# Mutating a nanobody against the zinc import protein ZnuC

The starting design was a 124-residue nanobody, modelled with all three of its CDR loops against ZnuC, the ATP-binding subunit of a zinc importer from Gammaproteobacteria.

Target: MSPVQPLAGRQAADDPLIRLQEVAVTFGGRSILQDVRLEVVPGRITTLVGNNGAGKTTLLRVVVGLTHTAAGRVWRAPQVRIGYVPQHFSVDANLPITARRFMALSGRANAARWQEVVADTGVEELLDQPLQGLSGGEMRRILLARALLQHPSVLALDEPAAGLDGRSQGALYRLIGTLRQRYGCAVVIISHDLNLVMAASDEVLCLEHGRIACRGAPASVIEHPEYQKLFGSHLGPDTGVFPHDHHDHSGPALAGGGRG

Starting nanobody: DVQLVESGGGLVQPGGSLRLSCAYSGSISNGSAMDWYRQAPGKERELVAGISKGVYDGADSTNYADSVKGRFTISRDSAKNTVYLQMNSLKPEDTAVYYCNAKLAGFGGIYDYWGQGTQVTVSS

The predicted pose of the binder on its target:
Amino acid sequence: MSPVQPLAGRQAADDPLIRLQEVAVTFGGRSILQDVRLEVVPGRITTLVGNNGAGKTTLLRVVVGLTHTAAGRVWRAPQVRIGYVPQHFSVDANLPITARRFMALSGRANAARWQEVVADTGVEELLDQPLQGLSGGEMRRILLARALLQHPSVLALDEPAAGLDGRSQGALYRLIGTLRQRYGCAVVIISHDLNLVMAASDEVLCLEHGRIACRGAPASVIEHPEYQKLFGSHLGPDTGVFPHDHHDHSGPALAGGGRG
Amino acid sequence: DVQLVESGGGLVQPGGSLRLSCAYSGSISNGSAMDWYRQAPGKERELVAGISKGVYDGADSTNYADSVKGRFTISRDSAKNTVYLQMNSLKPEDTAVYYCNAKLAGFGGIYDYWGQGTQVTVSS
């Protein structure tokens, strides 16, 4: 039937897993977020951008349920399963645990899932290392792997590319690009990496002073005055792209055939 | 394991007050979210009040259901590992089992822990 069904005004495939409506957050009377609206939808990759202190981490924590709101509403579907990879994660310095054992505490779904996740996150070489010996980037990949073993419907990632070298960043970009298709999850990402924002995101939210200053598809957002105020000040008004004078991006764009 | 034990429920007349306590294990860190929920007979469990600490300065963020704003106050005493719900100006519609909940980040996910609940009955 070509006509849209008006009965309920909604479709099950597009129903959000998490919805924020007019959300405000204060800590000790200080406003951190104001009037924030966000829907986390299956298969959608949403990226939060903005300067430090704009409220991105607080917003992500509201999404996952770790920060309460002073006003507005947060709704989460009853069966939502949230995978969460914070920028900083502390493990007791004296806990004698390998990355393998740490991941196995997820309750291990099955051997096929384990092998797929280990391959996709690139953590095979880390498995027998002590957890405390991992770099921040390695630790985040182990947390991502453990989250994926839990069959999340929502995956929340706080600066997942931070501290990675260029090769590892490329592998992470490819993984994020396949998350919705292979693992069937909605993804919410905090990132300052313009390449990640443009390559992986379905929607970008620009935060400034606790408010959504702009939002939309990446192509629309990079043209928005509020986005350019945050990230475009060194580009000049006539370019509409984000080059540096010495940049040459031809290498990554020539990767023929090998896509994951 | 995180364990949560509620106390302080009981029978009270309309307009009265009660203070609920939720004692929790000492493994709950800053950054966790602690909530009070309630469930009246035949109704779904609903959020009443929640408390969490800020990322930067440790100050509390609180929230309240519209039906209890101005009457209920949530607070935390971290030295005693206890969250409180002060309930003033109680109404018959506040009658429910009240549950304490903790949400913790860990092991790549968010994990919920629930207490067994404490009955609050408001009737004349």
């Amino acid at each position: 039937m070509s006509p849209v069904q008006p009965l309920a005004g909604r479709q099950a495939a597009d129903d959000p897993l998490i919805r924020l409506q007019e959300v405000a957050v204060t800590f000790g009377g200080r406003s951190i977020l104001q009037d924030v609206r966000l829907e986390v939808v299956p298969g959608r990759i949403t990226t939060l951008v903005g300067n430090n202190g704009a409220g991105k981490t607080t917003l992500l924590r509201v999404v996952v349920g770790l920060t309460h709101t002073a006003a507005g509403r947060v709704w989460r579907a009853p069966q939502v399963r949230i995978g969460y990879v914070p920028q900083h994660f502390s493990v007791d310095a004296n806990l004698p645990i390998t990355a393998r054992r740490f991941m196995a505490l997820s309750g291990r779904a099955n051997a096929a899932r384990w092998q797929e996740v280990v391959a996709d996150t690139g953590v095979e070489e880390l498995l027998d290392q002590p957890l405390q010996g991992l770099s921040g980037g390695e630790m985040r990949r182990i947390l991502l792997a453990r989250a994926l073993l839990q069959h999340p419907s929502v995956l929340a990632l706080d600066e997942p590319a931070a501290g990675l070298d260029g090769r590892s960043q490329g592998a992470l970009y490819r993984l994020i690009g396949t998350l919705r298709q292979r693992y069937g999850c909605a993804v919410v990402i905090i990132s300052h990496d313009l390449n990640l924002v443009m390559a992986a995101s379905d929607e970008v939210l620009c935060l400034e002073h606790g408010r959504i200053a702009c939002r939309g598809a990446p192509a629309s957002v990079i043209e928005h005055p509020e986005y350019q105020k945050l990230f475009g000040s060194h580009l000049g008004p006539d370019t509409g792209v984000f080059p540096h004078d010495h940049h040459d991006h031809s290498g990554p764009a020539l990767a023929g055939g090998g896509r994951g | 394991d995180v364990q949560l034990v509620e106390s302080g429920g009981g029978l009270v007349q309309p307009g009265g007050s009660l203070r609920l306590s939720c004692a929790y294990s000492g493994s709950i860190s800053n950054g966790s979210a602690m909530d009070w929920y309630r469930q009246a007979p035949g109704k779904e469990r609903e959020l009443v009040a929640g408390i969490s600490k800020g990322v930067y300065d440790g100050a509390d963020s609180t929230n309240y259901a519209d039906s209890v704003k101005g009457r209920f106050t949530i607070s935390r005493d971290s030295a005693k590992n206890t969250v409180y719900l002060q309930m003033n100006s109680l109404k018959p519609e506040d009658t429910a089992v009240y549950y304490c909940n903790a949400k913790l980040a860990g092991f790549g996910g968010i994990y919920d822990y629930w207490g067994q609940g404490t009955q609050v009955t408001v009737s004349s």

Numbering runs sequentially along each chain, without an antibody scheme. Structures and binding effects here, however reasonable they look, were predicted and never measured.

CDR1, CDR2 and nearby framework residues gathered around the target's Leu66–His68 loop and its strand residue Phe27. CDR3 made backbone hydrogen bonds with the target's Ile82 and Tyr84 and reached the helix carrying Arg146 and Gln150.

## Isoleucine 110 to glutamate

This mutant was predicted to bind much more weakly than the starting design, and had no reliable pose. In CDR3, Ile110 had rested against the target's Val64, Leu66, Ile82 and Tyr84. That hydrophobic patch probably offered nothing to repay the cost of stripping water from a carboxylate.

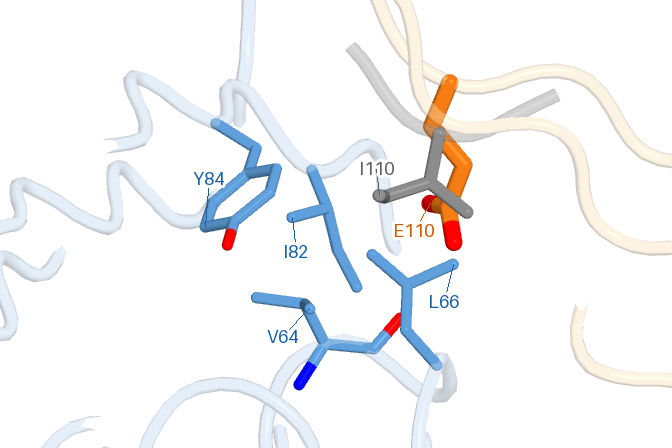
Isoleucine 110 to glutamate, overlaid on the earlier pose, with the old side chain gray, the new one orange and target Val64, Leu66, Ile82 and Tyr84 blue. Only one of the repeated predictions is pictured each time, with dashes for its possible hydrogen bonds; a bond that most other predictions lack is treated as absent in the text.

## Alanine 33 to valine, aspartate 57 to tyrosine, phenylalanine 107 to tyrosine

Predicted affinity decreased. In CDR1, Val33 added the target's His68 to its Leu66 contact. In CDR2, Tyr57 traded a salt bridge with target Arg30 for packing against Phe27 and Ile32. In CDR3, Tyr107 still touched target Arg146 but lost its backbone hydrogen bond there, along with Phe102 and Leu105. Packing also thinned elsewhere, and no one mutation could be blamed.

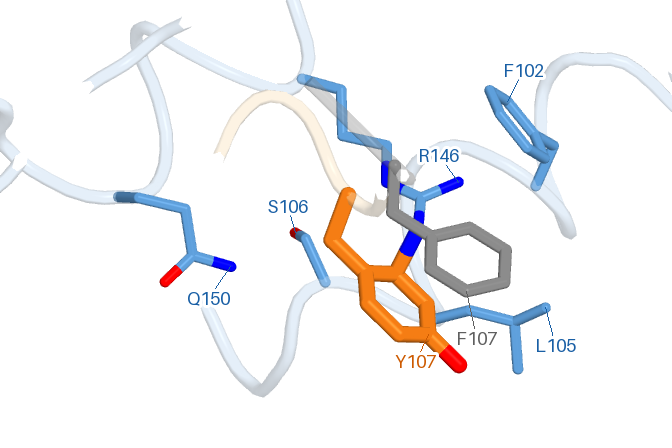
Phenylalanine 107 to tyrosine, with target Phe102, Leu105 and Arg146.

## Serine 52 to isoleucine, lysine 103 to tyrosine, glycine 108 to arginine

The model predicted far weaker binding and could not place the nanobody with confidence. Ser52 in CDR2 had hydrogen-bonded to the target's His68 backbone, which an isoleucine side chain cannot do. In CDR3, Lys103 had only grazed the target, while Gly108 had paired backbone to backbone with its Tyr84, where arginine may not have fitted.

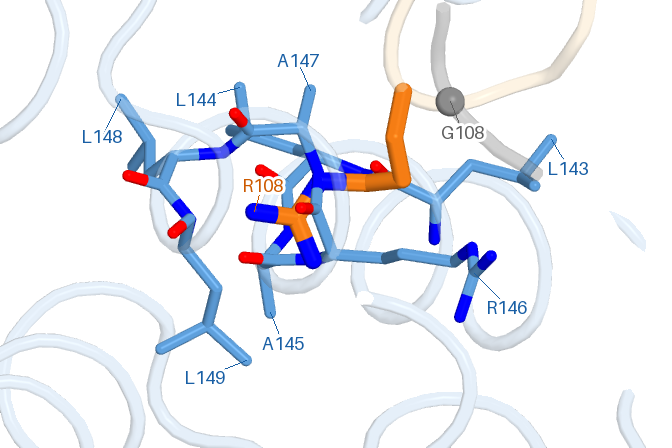
Glycine 108 to arginine, overlaid on the earlier pose, near target Leu143, Arg146 and Ala147.

## Glycine 50 to threonine, glycine 54 to lysine, glycine 108 to phenylalanine

Predicted affinity fell sharply, and no dependable pose emerged. The two CDR2 glycines had merely brushed the target's His68 and Phe27. Glycine permits close approaches and unusual backbone angles, so any of the three replacements could have distorted a loop.

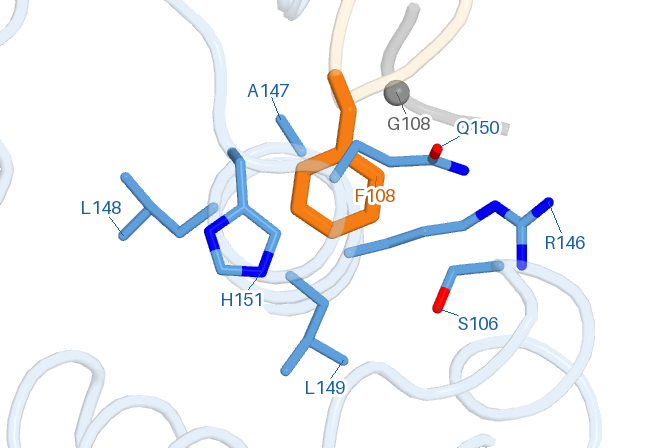
Glycine 108 to phenylalanine, overlaid on the earlier pose, near target Arg146, Ala147 and Gln150.

## Glycine 31 to proline, phenylalanine 107 to tyrosine, glycine 108 to phenylalanine

This combination was also predicted to bind much more weakly, with its placement uncertain. Gly31 in CDR1 had made a backbone hydrogen bond to target Arg61, which proline's rigid ring could have disturbed. Bulk at position 108 was again a suspect, though never tested alone.

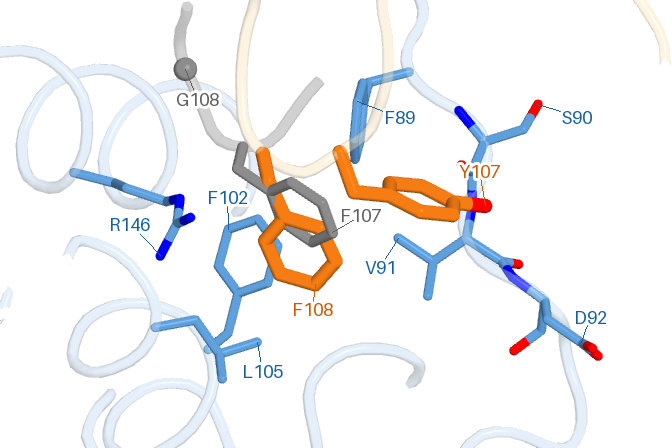
Glycine 108 to phenylalanine and phenylalanine 107 to tyrosine, overlaid on the earlier pose, near target Phe89, Phe102 and Arg146.

## Glycine 31 to leucine, glycine 54 to phenylalanine, isoleucine 110 to valine

A large decrease in predicted affinity followed, without a trustworthy pose. Valine would fill the target's hydrophobic patch less fully than isoleucine, but the large side chains replacing glycines near target Arg61 and Phe27 may have mattered more.

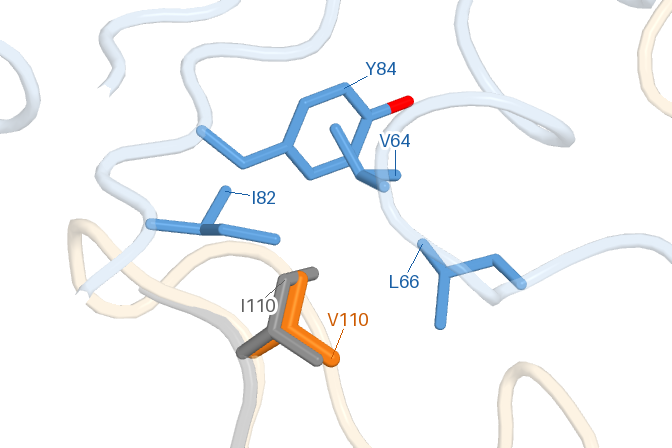
Isoleucine 110 to valine, with target Val64, Leu66, Ile82 and Tyr84.

## Lysine 103 to arginine, leucine 104 to lysine, phenylalanine 107 to tyrosine

This CDR3 mutant was predicted to bind more tightly and replaced the starting design as the running best. Where lysine had hardly touched, Arg103 packed against target Gly65 and hydrogen-bonded to the Val64 backbone, despite the nearby positive charge of target Arg76. Arginine's broad guanidinium group is well suited to backbone carbonyls. Lys104, like the leucine, only skimmed target Leu66. Tyr107 lost target Leu105 but kept the Phe102 and Arg146 contacts.

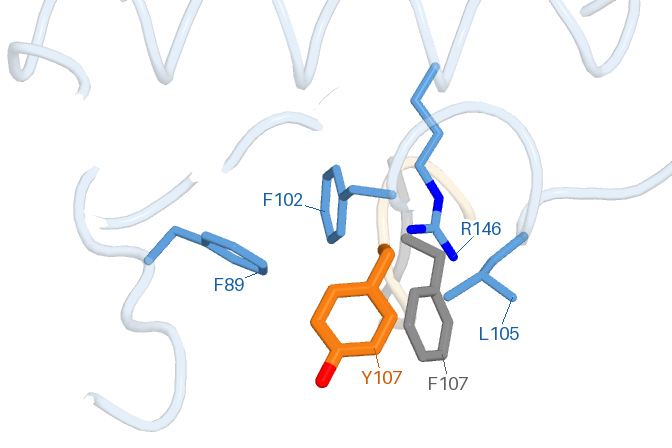
Phenylalanine 107 to tyrosine, with target Phe89, Phe102, Leu105 and Arg146.

## Lysine 53 to histidine, glycine 109 to alanine, isoleucine 110 to tyrosine

Against the new running best, predicted affinity dropped steeply. His53 in CDR2 lost the lysine's faint contacts, and Ala109 in CDR3 remained marginal. Tyr110 gained a hydrogen bond to the target's Val64 backbone but stopped packing against Tyr84, perhaps because the ring fitted poorly. Contacts around target Phe27 also rearranged, so the damage may have been spread out.

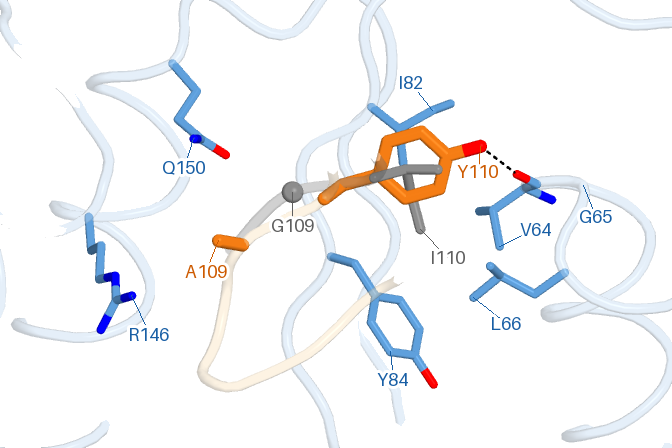
Isoleucine 110 to tyrosine and glycine 109 to alanine, with target Val64, Leu66, Ile82 and Tyr84.

## Isoleucine 51 to phenylalanine

This single CDR2 mutation was enough to make predicted binding much weaker. The backbone hydrogen bond from position 51 to target His68 disappeared, as did a bond from neighbouring Ser52 to the same histidine. The larger ring probably pushed this stretch out of alignment.

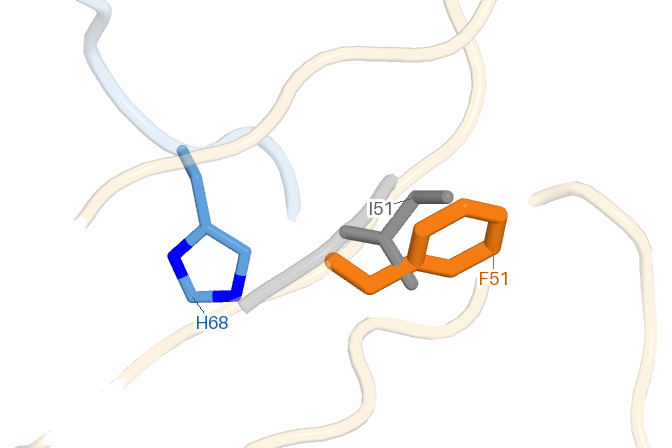
Isoleucine 51 to phenylalanine, with target His68.

## Tyrosine 107 to phenylalanine

Predicted affinity was essentially unchanged, and the running best kept its tyrosine. Phe107 retained the contacts with target Phe102 and Arg146, adding packing against Phe89 and a backbone hydrogen bond to Gln150. The hydroxyl thus seemed dispensable, suggesting that the earlier gain came from position 103 or 104.

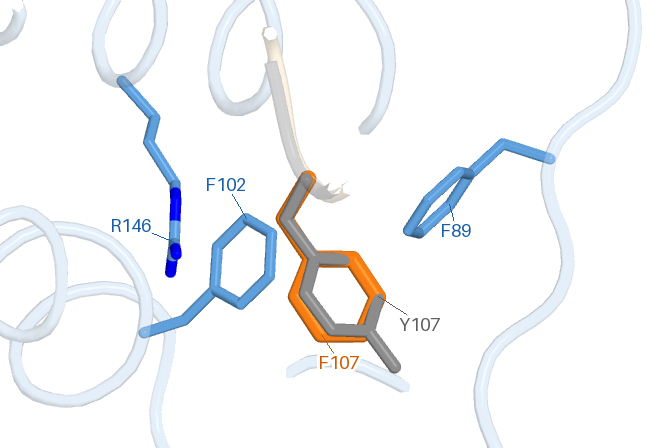
Tyrosine 107 to phenylalanine, with target Phe89, Phe102 and Arg146.

## Valine 55 to histidine, tyrosine 56 to glutamate, arginine 103 to phenylalanine

The mutant was predicted to bind far more weakly and lacked a convincing pose. In CDR2, Val55 had packed against target Thr57 and Arg61, and Tyr56 against Ile32; both replacements were more polar. Phenylalanine also could not reproduce Arg103's side-chain hydrogen bond. Any of these might have contributed.

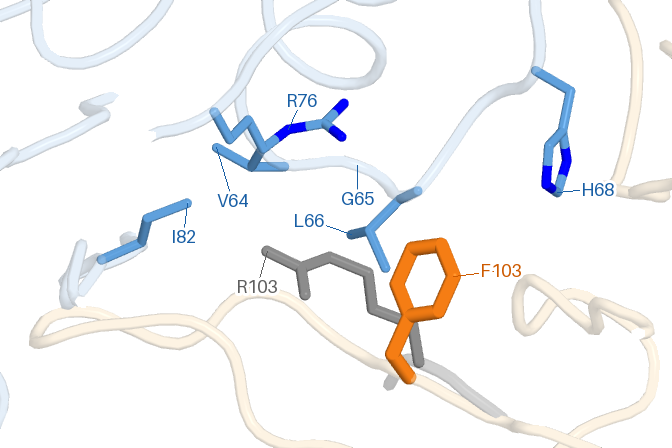
Arginine 103 to phenylalanine, overlaid on the earlier pose, near target Val64, Gly65 and Arg76.

## Serine 52 to glycine, lysine 53 to isoleucine, arginine 103 to lysine

Predicted affinity decreased greatly, leaving the pose unresolved. Glycine removed the hydroxyl with which Ser52 had engaged target His68, while Lys53 had made little contact to lose. The starting design had docked with Lys103, so that reversion alone seemed an unlikely explanation.

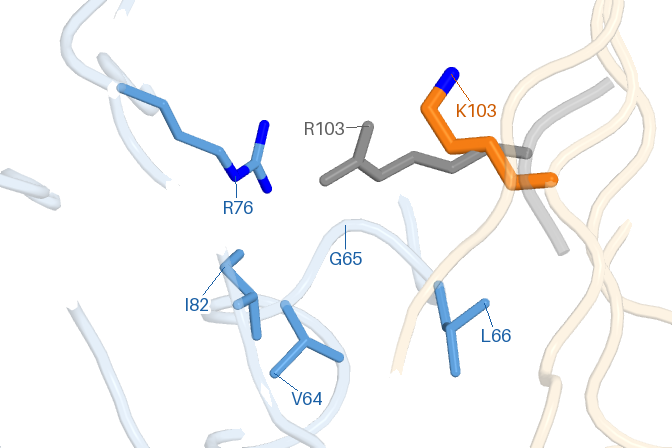
Arginine 103 to lysine, with target Val64, Gly65 and Arg76.

## Alanine 33 to valine, serine 52 to aspartate, lysine 53 to isoleucine

Predicted affinity increased, and this mutant became the running best. Asp52 kept hydrogen bonds to both the backbone and side chain of target His68 and added packing against Thr67. Val33 stayed on target Leu66, while Ile53 made no persistent contact. The pose shifted: the nanobody's Tyr56 gained target Phe27, Val55 left Thr57, and Ser61 lost its bond to the His68 backbone. No mutation could be credited individually, but tolerance of Ile53 here pointed toward Gly52 as the previous mutant's problem.

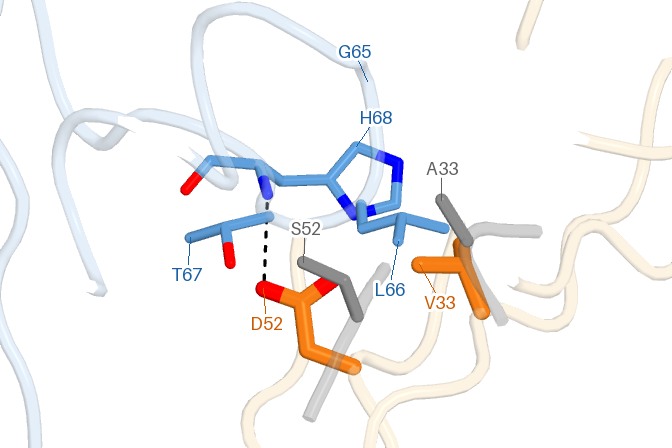
Serine 52 to aspartate and alanine 33 to valine, with target Leu66, Thr67 and His68.

## Aspartate 35 to threonine

With this one CDR1 mutation, the nanobody was predicted to bind more tightly, and it was carried forward. Thr35 preserved the hydrogen bond to target His68 and also packed against it. A neutral hydroxyl with a methyl group probably suited this close approach better than a carboxylate.

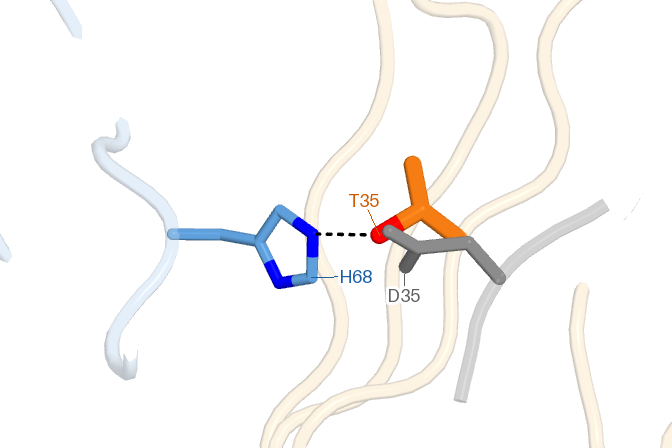
Aspartate 35 to threonine, with target His68.

## What ZnuC wants from a binder

The Thr35 mutant was the best overall, confidently modelled and predicted to bind far more tightly than the start. It carried the new residues Val33, Thr35, Asp52, Ile53, Arg103, Lys104 and Tyr107.

Final nanobody: DVQLVESGGGLVQPGGSLRLSCAYSGSISNGSVMTWYRQAPGKERELVAGIDIGVYDGADSTNYADSVKGRFTISRDSAKNTVYLQMNSLKPEDTAVYYCNARKAGYGGIYDYWGQGTQVTVSS

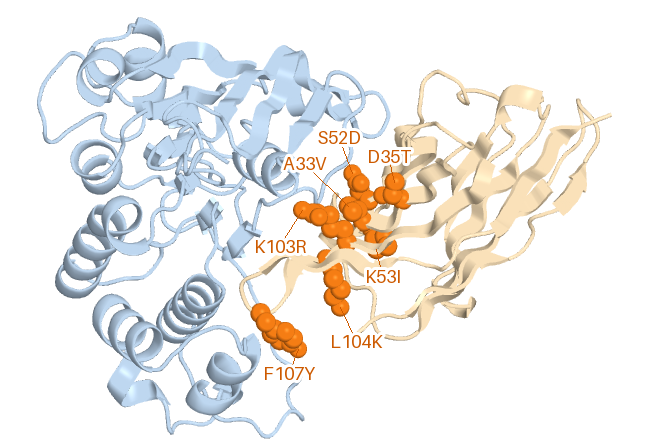
The final complex, with the target pale blue, the nanobody pale orange and its mutated side chains as orange spheres.

The predictions favored surrounding the target's His68 with compact hydrogen-bonding side chains, threonine at binder position 35 and aspartate or serine at 52, while keeping Ile51. In CDR3, they favored isoleucine at 110 for the target's Val64, Leu66, Ile82 and Tyr84 patch, and either phenylalanine or tyrosine at 107 against Phe102 and Arg146. The favored designs also had Arg103 reaching the target's Val64–Gly65 backbone and Gly108 pairing with Tyr84.

The clearest things to avoid were glutamate at binder position 110 and phenylalanine at 51. Replacing the glycines at 31, 54 or 108 always accompanied much weaker predicted binding, though only in combined mutants, so that warning was less certain.